The target is electron transfer flavoprotein regulatory factor 1, or possibly one domain of it.

Target sequence: MKMANSLRGEVLKLYKNLLYLGRDYPKGADYFKKRLKNIFLKNKDVKNPEKIKELIAQGEFVMKELEALYFLRKYRAMKQRYYSDTNKTN

Starting nanobody, numbered sequentially along the chain: QVQLQESGGGLVQPGGSLTLSCAASGYTSSITMYGWFRQAPGKENEGVAAITVSGGATTYADSVKGRFTISRDNAKDTVYLRMNSLKPEDTAIYYCASAESRRPGRIDRVYWGQGTQVTVSS

Predicted complex (target, then binder):
């Protein structure tokens, strides 16, 4: 159903960002993608703008949690290549 | 030029508490996360805790979860690690780090502090 154009754009941006971050998920990209798709489909018919904003905020917090997790894991996982990666992007 | 300076390390008895501080200066708008890492003698570097600049999301290594708390004072550009219920296994040099990122999920650069020693011993 209809949402304000700004909310629809925010939902799409969130979905795309979560897909991208899920590429490095510990259980694998396909596992994350499947669960992400199911969650978004389950909520596709939510119409209350305030509920939609809450769902967006929850998704954005998950994004931040994933980024923090990857920061801690990247350094631990890349310890064996420490000197080659401390001055470069991955 | 991003600079990180840790403080608050020292000698503490098992079961004790200690709070580390990390003063940061020379920020760019691309700094998105701060973290604490540690290296014990003869061991590999371990990520301990991280916090995001936006949203304040936190994550912890399993070995410290429930005992350590990372926090950040936005007004002072200072990151803290409150360490409770300290164990001899927590003995290490603790390093503050900041991550520069221009895209979600990509760390472009990591800046490191000099480290501060924490020793947990009777």
């Amino acid at each position: 159903m209809k949402m304000a154009n700004s909310l629809r754009g925010e939902v799409l941006k969130l979905y795309k960002n979560l897909l991208y971050l899920g590429r490095d998920y510990p259980k694998g990209a396909d596992y994350f993608k499947k669960r992400l798709k199911n969650i978004f489909l389950k909520n596709k018919d939510v119409k209350n703008p305030e509920k939609i904003k809450e769902l967006i905020a929850q998704g954005e917090f998950v994004m931040k949690e994933l980024e923090a997790l990857y920061f801690l894991r990247k350094y631990r996982a890349m310890k064996q290549r420490y000197y080659s990666d401390t001055n470069k992007t991955n | 030029q991003v600079q990180l300076q840790e403080s608050g390390g020292g000698l503490v008895q098992p079961g004790g508490s200690l709070t580390l501080s990390c003063a940061a200066s020379g920020y760019t708008s691309s700094i998105t996360m701060y973290g604490w890492f540690r290296q014990a003698p003869g061991k590999e570097n371990e990520g301990v805790a991280a916090i995001t600049v936006s949203g304040g999301a936190t994550t912890y290594a399993d070995s410290v979860k429930g005992r350590f708390t990372i926090s950040r004072d936005n007004a002072k550009d200072t990151v803290y690690l409150r360490m409770n219920s300290l164990k001899p296994e927590d003995t290490a040099i603790y390093y503050c780090a900041s991550a520069e990122s221009r895209r979600p999920g990509r760390i472009d650069r990591v800046y490191w502090g000099q480290g501060t020693q924490v020793t947990v011993s009777s």

All structures and binding effects here are computed, not measured.

Changing P to Y at position 104 yields a binder predicted to grip the target about as firmly as the running best, for now the starting design. In CDR3, the proline rests against the target's L21. Tyrosine gives that up to lie against N17 and Y20 and hydrogen-bond to N17. It looks like an even trade, and the proline stays.

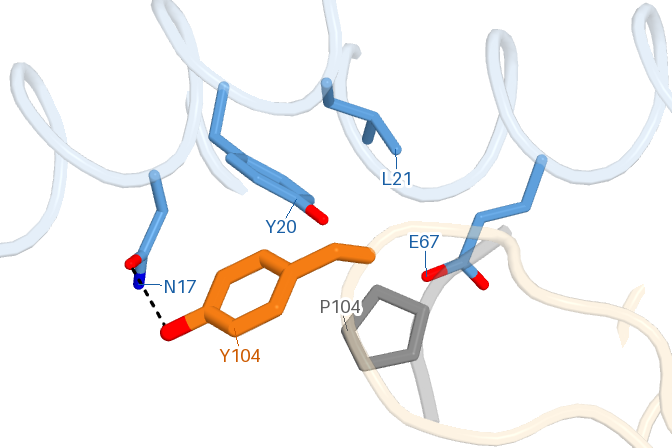
P to Y at position 104, with the old side chain gray, the new one orange, and target residues N17, Y20, L21 and E67 blue. These views use one predicted model apiece and draw its polar contacts as dashes; the discussion ignores those that don't recur across predictions.

A to M at position 99, together with R to K at position 106, appears detrimental to predicted binding. Both are in CDR3. Methionine touches the target's F71 as alanine does, but lysine loses arginine's hydrogen bond to target Y20 and finds no lasting partner. That loss may matter, though the two mutations cannot be separated here.

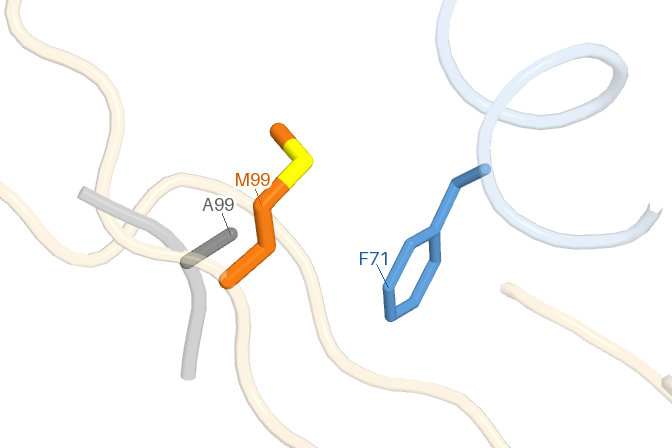
A to M at position 99, beside target F71.

The mutant with G to N at position 35 and T to S at position 59 scores far worse in the prediction than the running best. No reliable bound arrangement emerges. The CDR1 glycine only grazes target F71, while the CDR2 threonine sits against A68, L69 and L72. Asparagine may crowd its surroundings, or serine may miss threonine's methyl group.

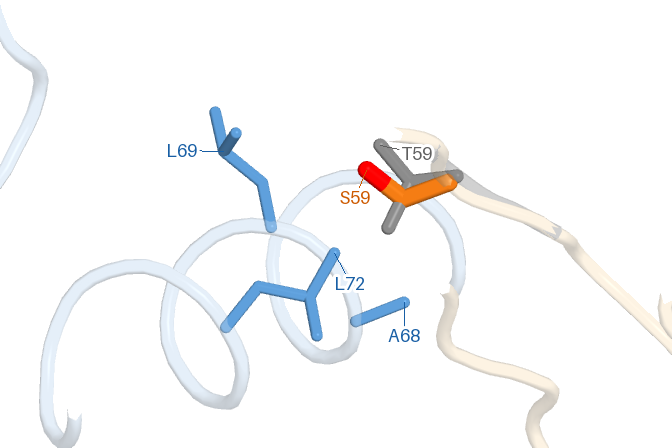
T to S at position 59, laid onto the earlier pose, with target A68, L69 and L72.

For Y to D at position 34, the computation gives essentially unaltered binding. This CDR1 residue just brushes target F71 in either form, so its side chain probably contributes little directly. Elsewhere, the backbone of binder S54 gains a hydrogen bond to target K64, and binder W112 reaches target Y82, without net benefit. The tyrosine stays.

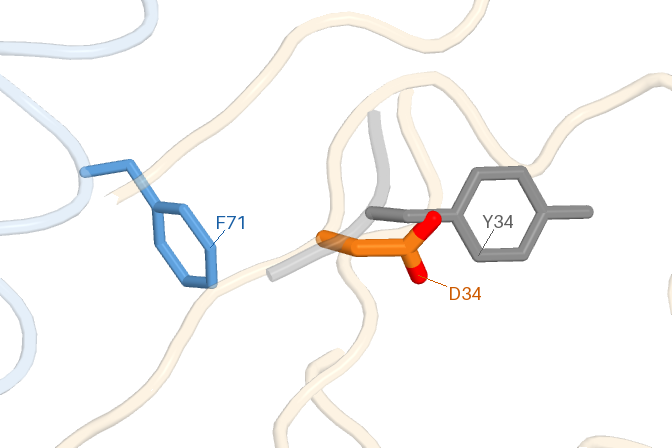
Y to D at position 34, near target F71.

Combining T to S at position 52 with T to D at position 59 yields a binder predicted to hold the target far less firmly. The model cannot place it with confidence. These CDR2 threonines ordinarily meet target K64 and the A68, L69 and L72 patch, respectively. A charge beside those leucines could be costly, but the change at 52 may share the blame.

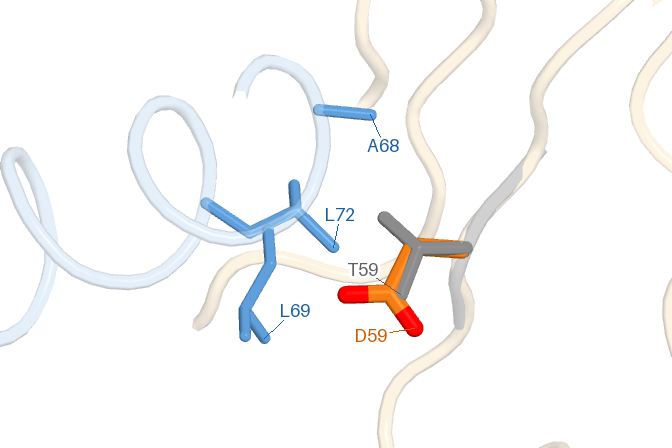
T to D at position 59, laid onto the earlier pose, with target A68, L69 and L72.

A to Y at position 97 appears strongly detrimental to modelled binding. The alanine, at the base of CDR3, makes only glancing contact with target F71, and the mutant has no dependable pose. I suspect there is no room for a ring here.

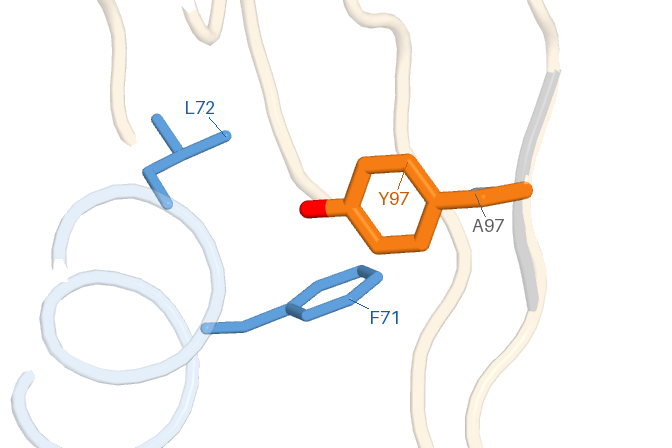
A to Y at position 97, laid onto the earlier pose, with target F71 and L72.

G to R at position 35 is predicted to fare far worse than the running best. Again the complex is uncertain. Both replacements for this glycine have now come with that result, which suggests that its lack of a side chain leaves space for target F71.

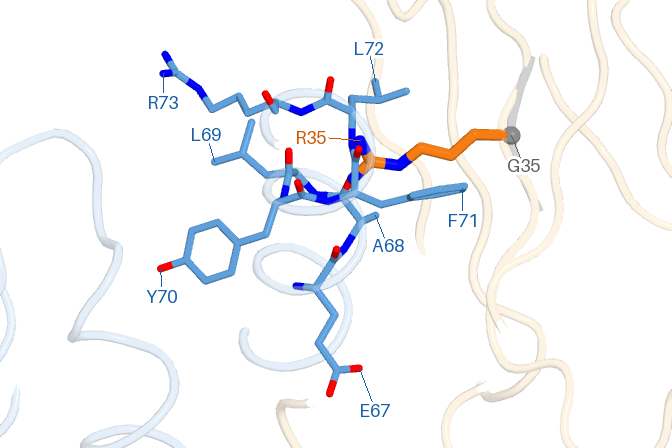
G to R at position 35, laid onto the earlier pose, with target residues E67 through R73.

With S to D at position 54 and G to L at position 55, the computed binding is tighter. The original CDR2 residues scarcely reach target K64 and F61, respectively. Aspartate now lies against K64 and forms a salt bridge with it, while leucine covers E60, F61 and K64. Charge pairing and nonpolar burial could both help on this helical surface. The double mutant becomes the running best.

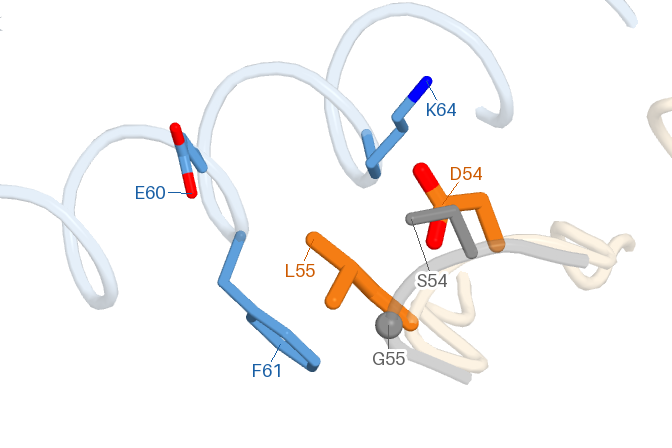
S to D at position 54 and G to L at position 55, with target E60, F61 and K64.

Changing D to W at position 54 yields a binder expected to grip much less firmly than the running best. Tryptophan cannot form the salt bridge to target K64, and no convincing pose remains. Since the starting serine docks without that bridge, bulk is probably part of the trouble.

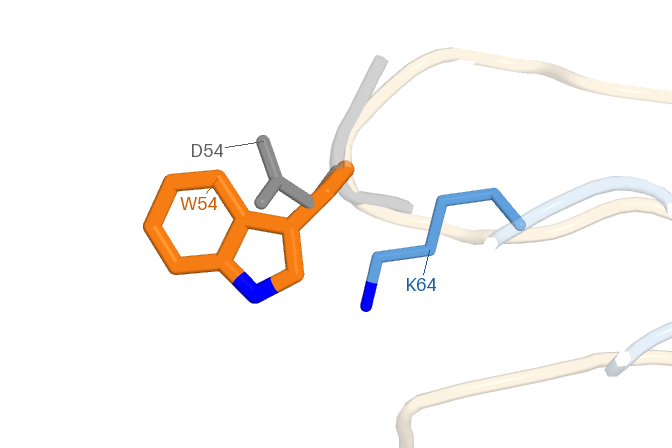
D to W at position 54, beside target K64.

M to I at position 33, paired with D to W at position 54, appears very harmful to predicted binding. The CDR1 methionine normally lies along target E67 and F71, but this mutant cannot be placed reliably. Tryptophan alone has the same effect, so we learn little about isoleucine.

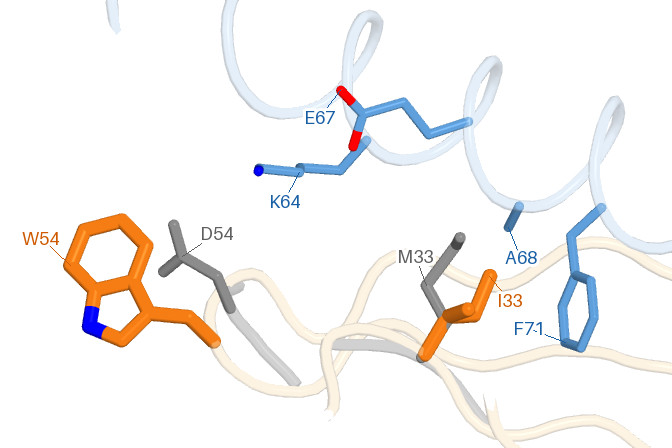
M to I at position 33 and D to W at position 54, laid onto the earlier pose, with target K64, E67, A68 and F71.

The mutant with L to Q at position 55 and A to V at position 57 is predicted to do worse than the running best. In CDR2, valine keeps alanine's contacts with target F61, K64 and E65, whereas glutamine leaves E60 and only skims F61 and K64. Losing leucine's nonpolar cover is the likelier cause, although valine is not tested alone.

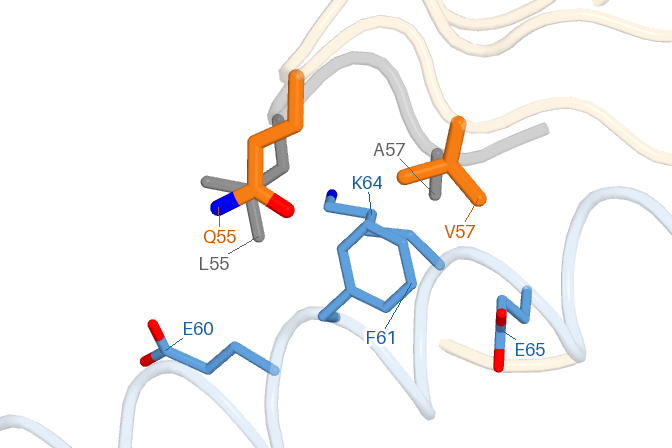
L to Q at position 55 and A to V at position 57, with target E60, F61, K64 and E65.

For P to I at position 104, the calculation gives tighter binding. Isoleucine keeps proline's contact with target L21 and adds N17 and Y20, and the backbone of binder G105 gains a hydrogen bond to target E67. Tyrosine also reaches N17 and Y20 but surrenders L21, so the advantage may lie in extending the contact while keeping that leucine. This is the new running best.

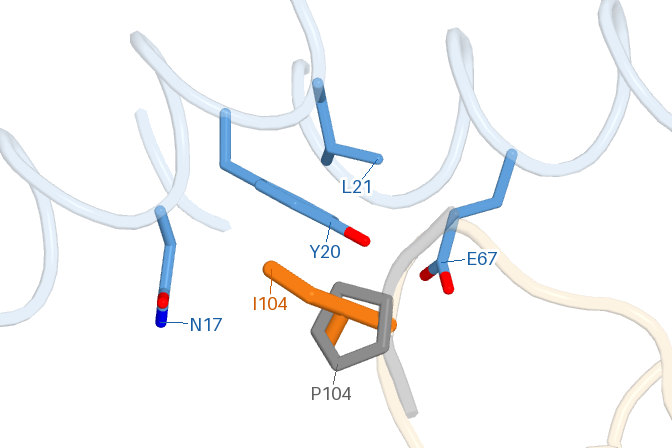
P to I at position 104, with target N17, Y20, L21 and E67.

M to L at position 33 with D to M at position 54 yields a binder whose predicted grip is far weaker. It docks differently. Residue 33 moves from target E67, A68 and F71 to A68, L69 and L72. Residue 54 trades its K64 salt bridge for contacts with Q58, F61 and V62 and a backbone hydrogen bond to E65. Either mutation could drive the rearrangement.

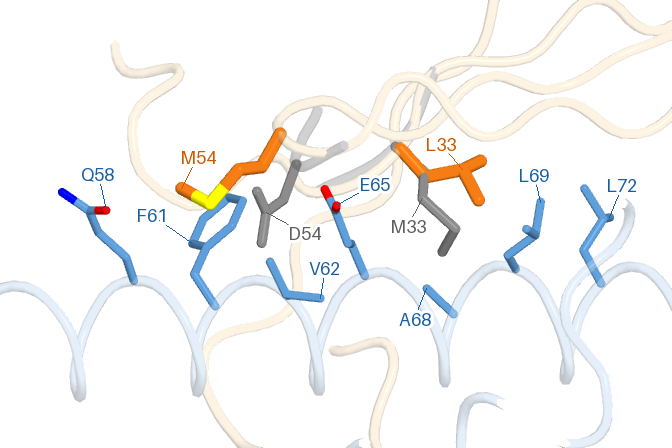
M to L at position 33 and D to M at position 54, with the old binder laid onto the new pose, near target F61, E65, A68 and L72.

A to R at position 99 appears strongly unfavorable for computed binding. Arginine still touches target F71, but binder I104 loses N17 and L21, and binder G105 loses its hydrogen bond to E67. A long side chain here seems to disturb CDR3 farther along, and size might also count against the earlier methionine.

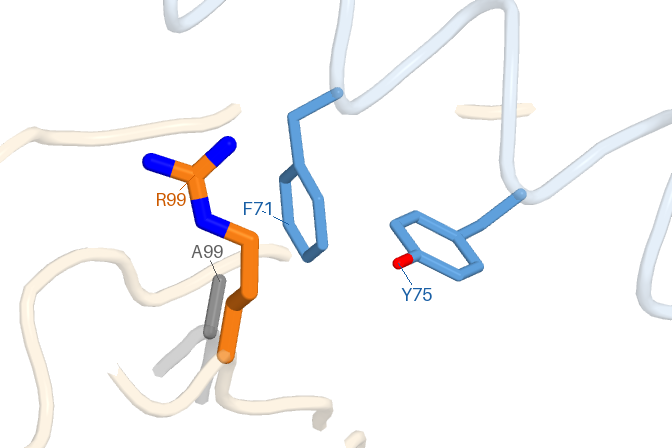
A to R at position 99, with target F71 and Y75.

The mutant with Y to F at position 34 and T to N at position 59 is predicted to improve on the running best. Phenylalanine, like tyrosine, hardly meets target F71. Asparagine releases L72, keeps A68 and L69, and hydrogen-bonds to the target backbone at E65. That bond is a plausible source of the gain, since an amide can donate to a backbone carbonyl as a charged aspartate cannot, but neither mutation is isolated. Both are carried forward.

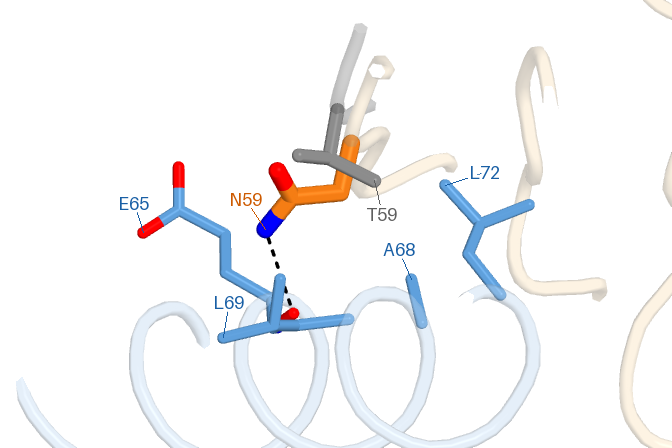
T to N at position 59, with target E65, A68, L69 and L72.

With D to S at position 54 and N to T at position 59, the computed binding is much weaker. The pose shifts. Serine contacts target F61 and hydrogen-bonds to E65 instead of pairing with K64, while threonine retains only L69 and loses the bond to the E65 backbone. The lost polar links may help hold CDR2 in register.

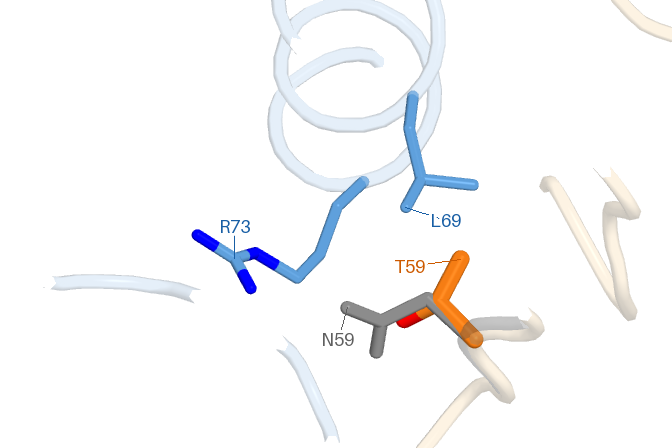
N to T at position 59, with the old binder laid onto the new pose, near target L69 and R73.

Changing L to F at position 55 yields a binder predicted to grip less firmly than the running best. The ring meets the same target residues, E60, F61 and K64, but binder D54 no longer nestles against K64. Shape seems to matter here as well as hydrophobicity.

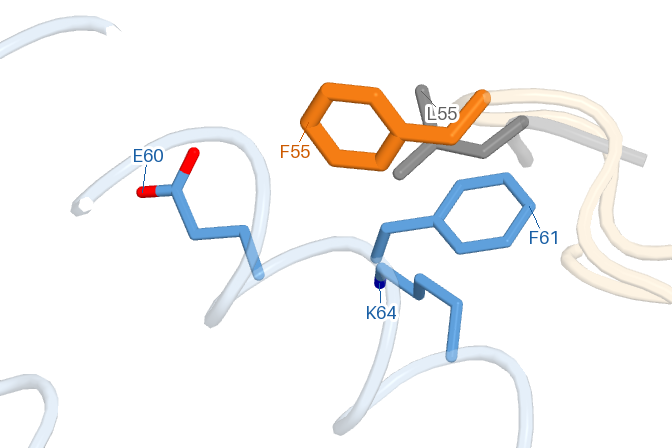
L to F at position 55, with target E60, F61 and K64.

L to G at position 55, together with N to T at position 59, appears highly detrimental to predicted binding. Glycine leaves target E60 and barely reaches F61 and K64. Threonine regains L72 but forfeits the hydrogen bond to the E65 backbone. The result fits a role for both leucine and asparagine without apportioning it.

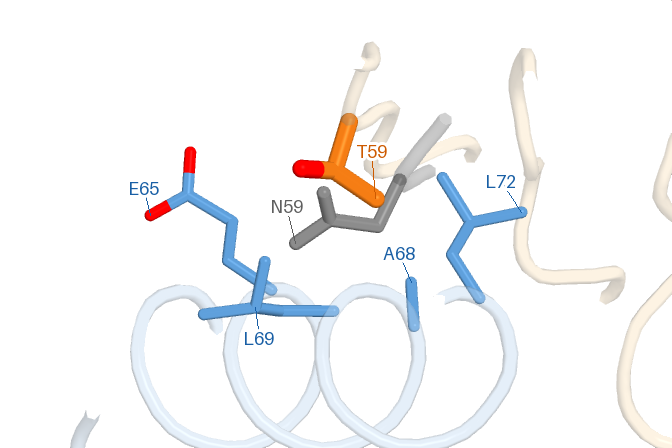
N to T at position 59, with target E65, A68, L69 and L72.

The best design overall carries F34, D54, L55, N59 and I104. It is predicted to bind far better than the start, with moderate confidence in the modelled interface.

Final sequence: QVQLQESGGGLVQPGGSLTLSCAASGYTSSITMFGWFRQAPGKENEGVAAITVDLGATNYADSVKGRFTISRDNAKDTVYLRMNSLKPEDTAIYYCASAESRRIGRIDRVYWGQGTQVTVSS

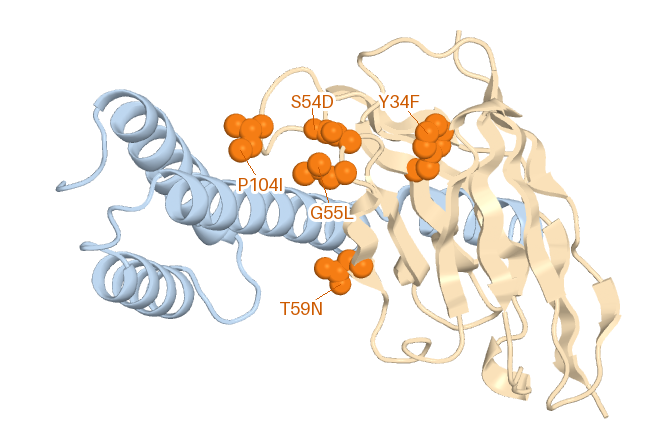
The whole final complex, with the target pale blue, the binder pale orange, and side chains that differ from the start as orange spheres.

The predictions favor a nonpolar cradle around the target's F71, L72 and Y75, supplied by binder M33, F37, A50, A99, I107, V110 and W112, with framework E44 pairing with target R76 at the edge. Around that cradle, binder positions 35, 97 and 99 seem best kept small, while 34 tolerates quite different side chains.

In CDR2, they favor aspartate at 54 facing target K64, leucine at 55 against F61, and asparagine at 59 reaching the E65 backbone. In CDR3, they favor a branched aliphatic residue at 104 spanning target N17 and L21. They argue against bulk at 54, against an aromatic ring or, less certainly, a polar or absent side chain at 55, and against mutations that keep their own contacts at the expense of a neighbor's.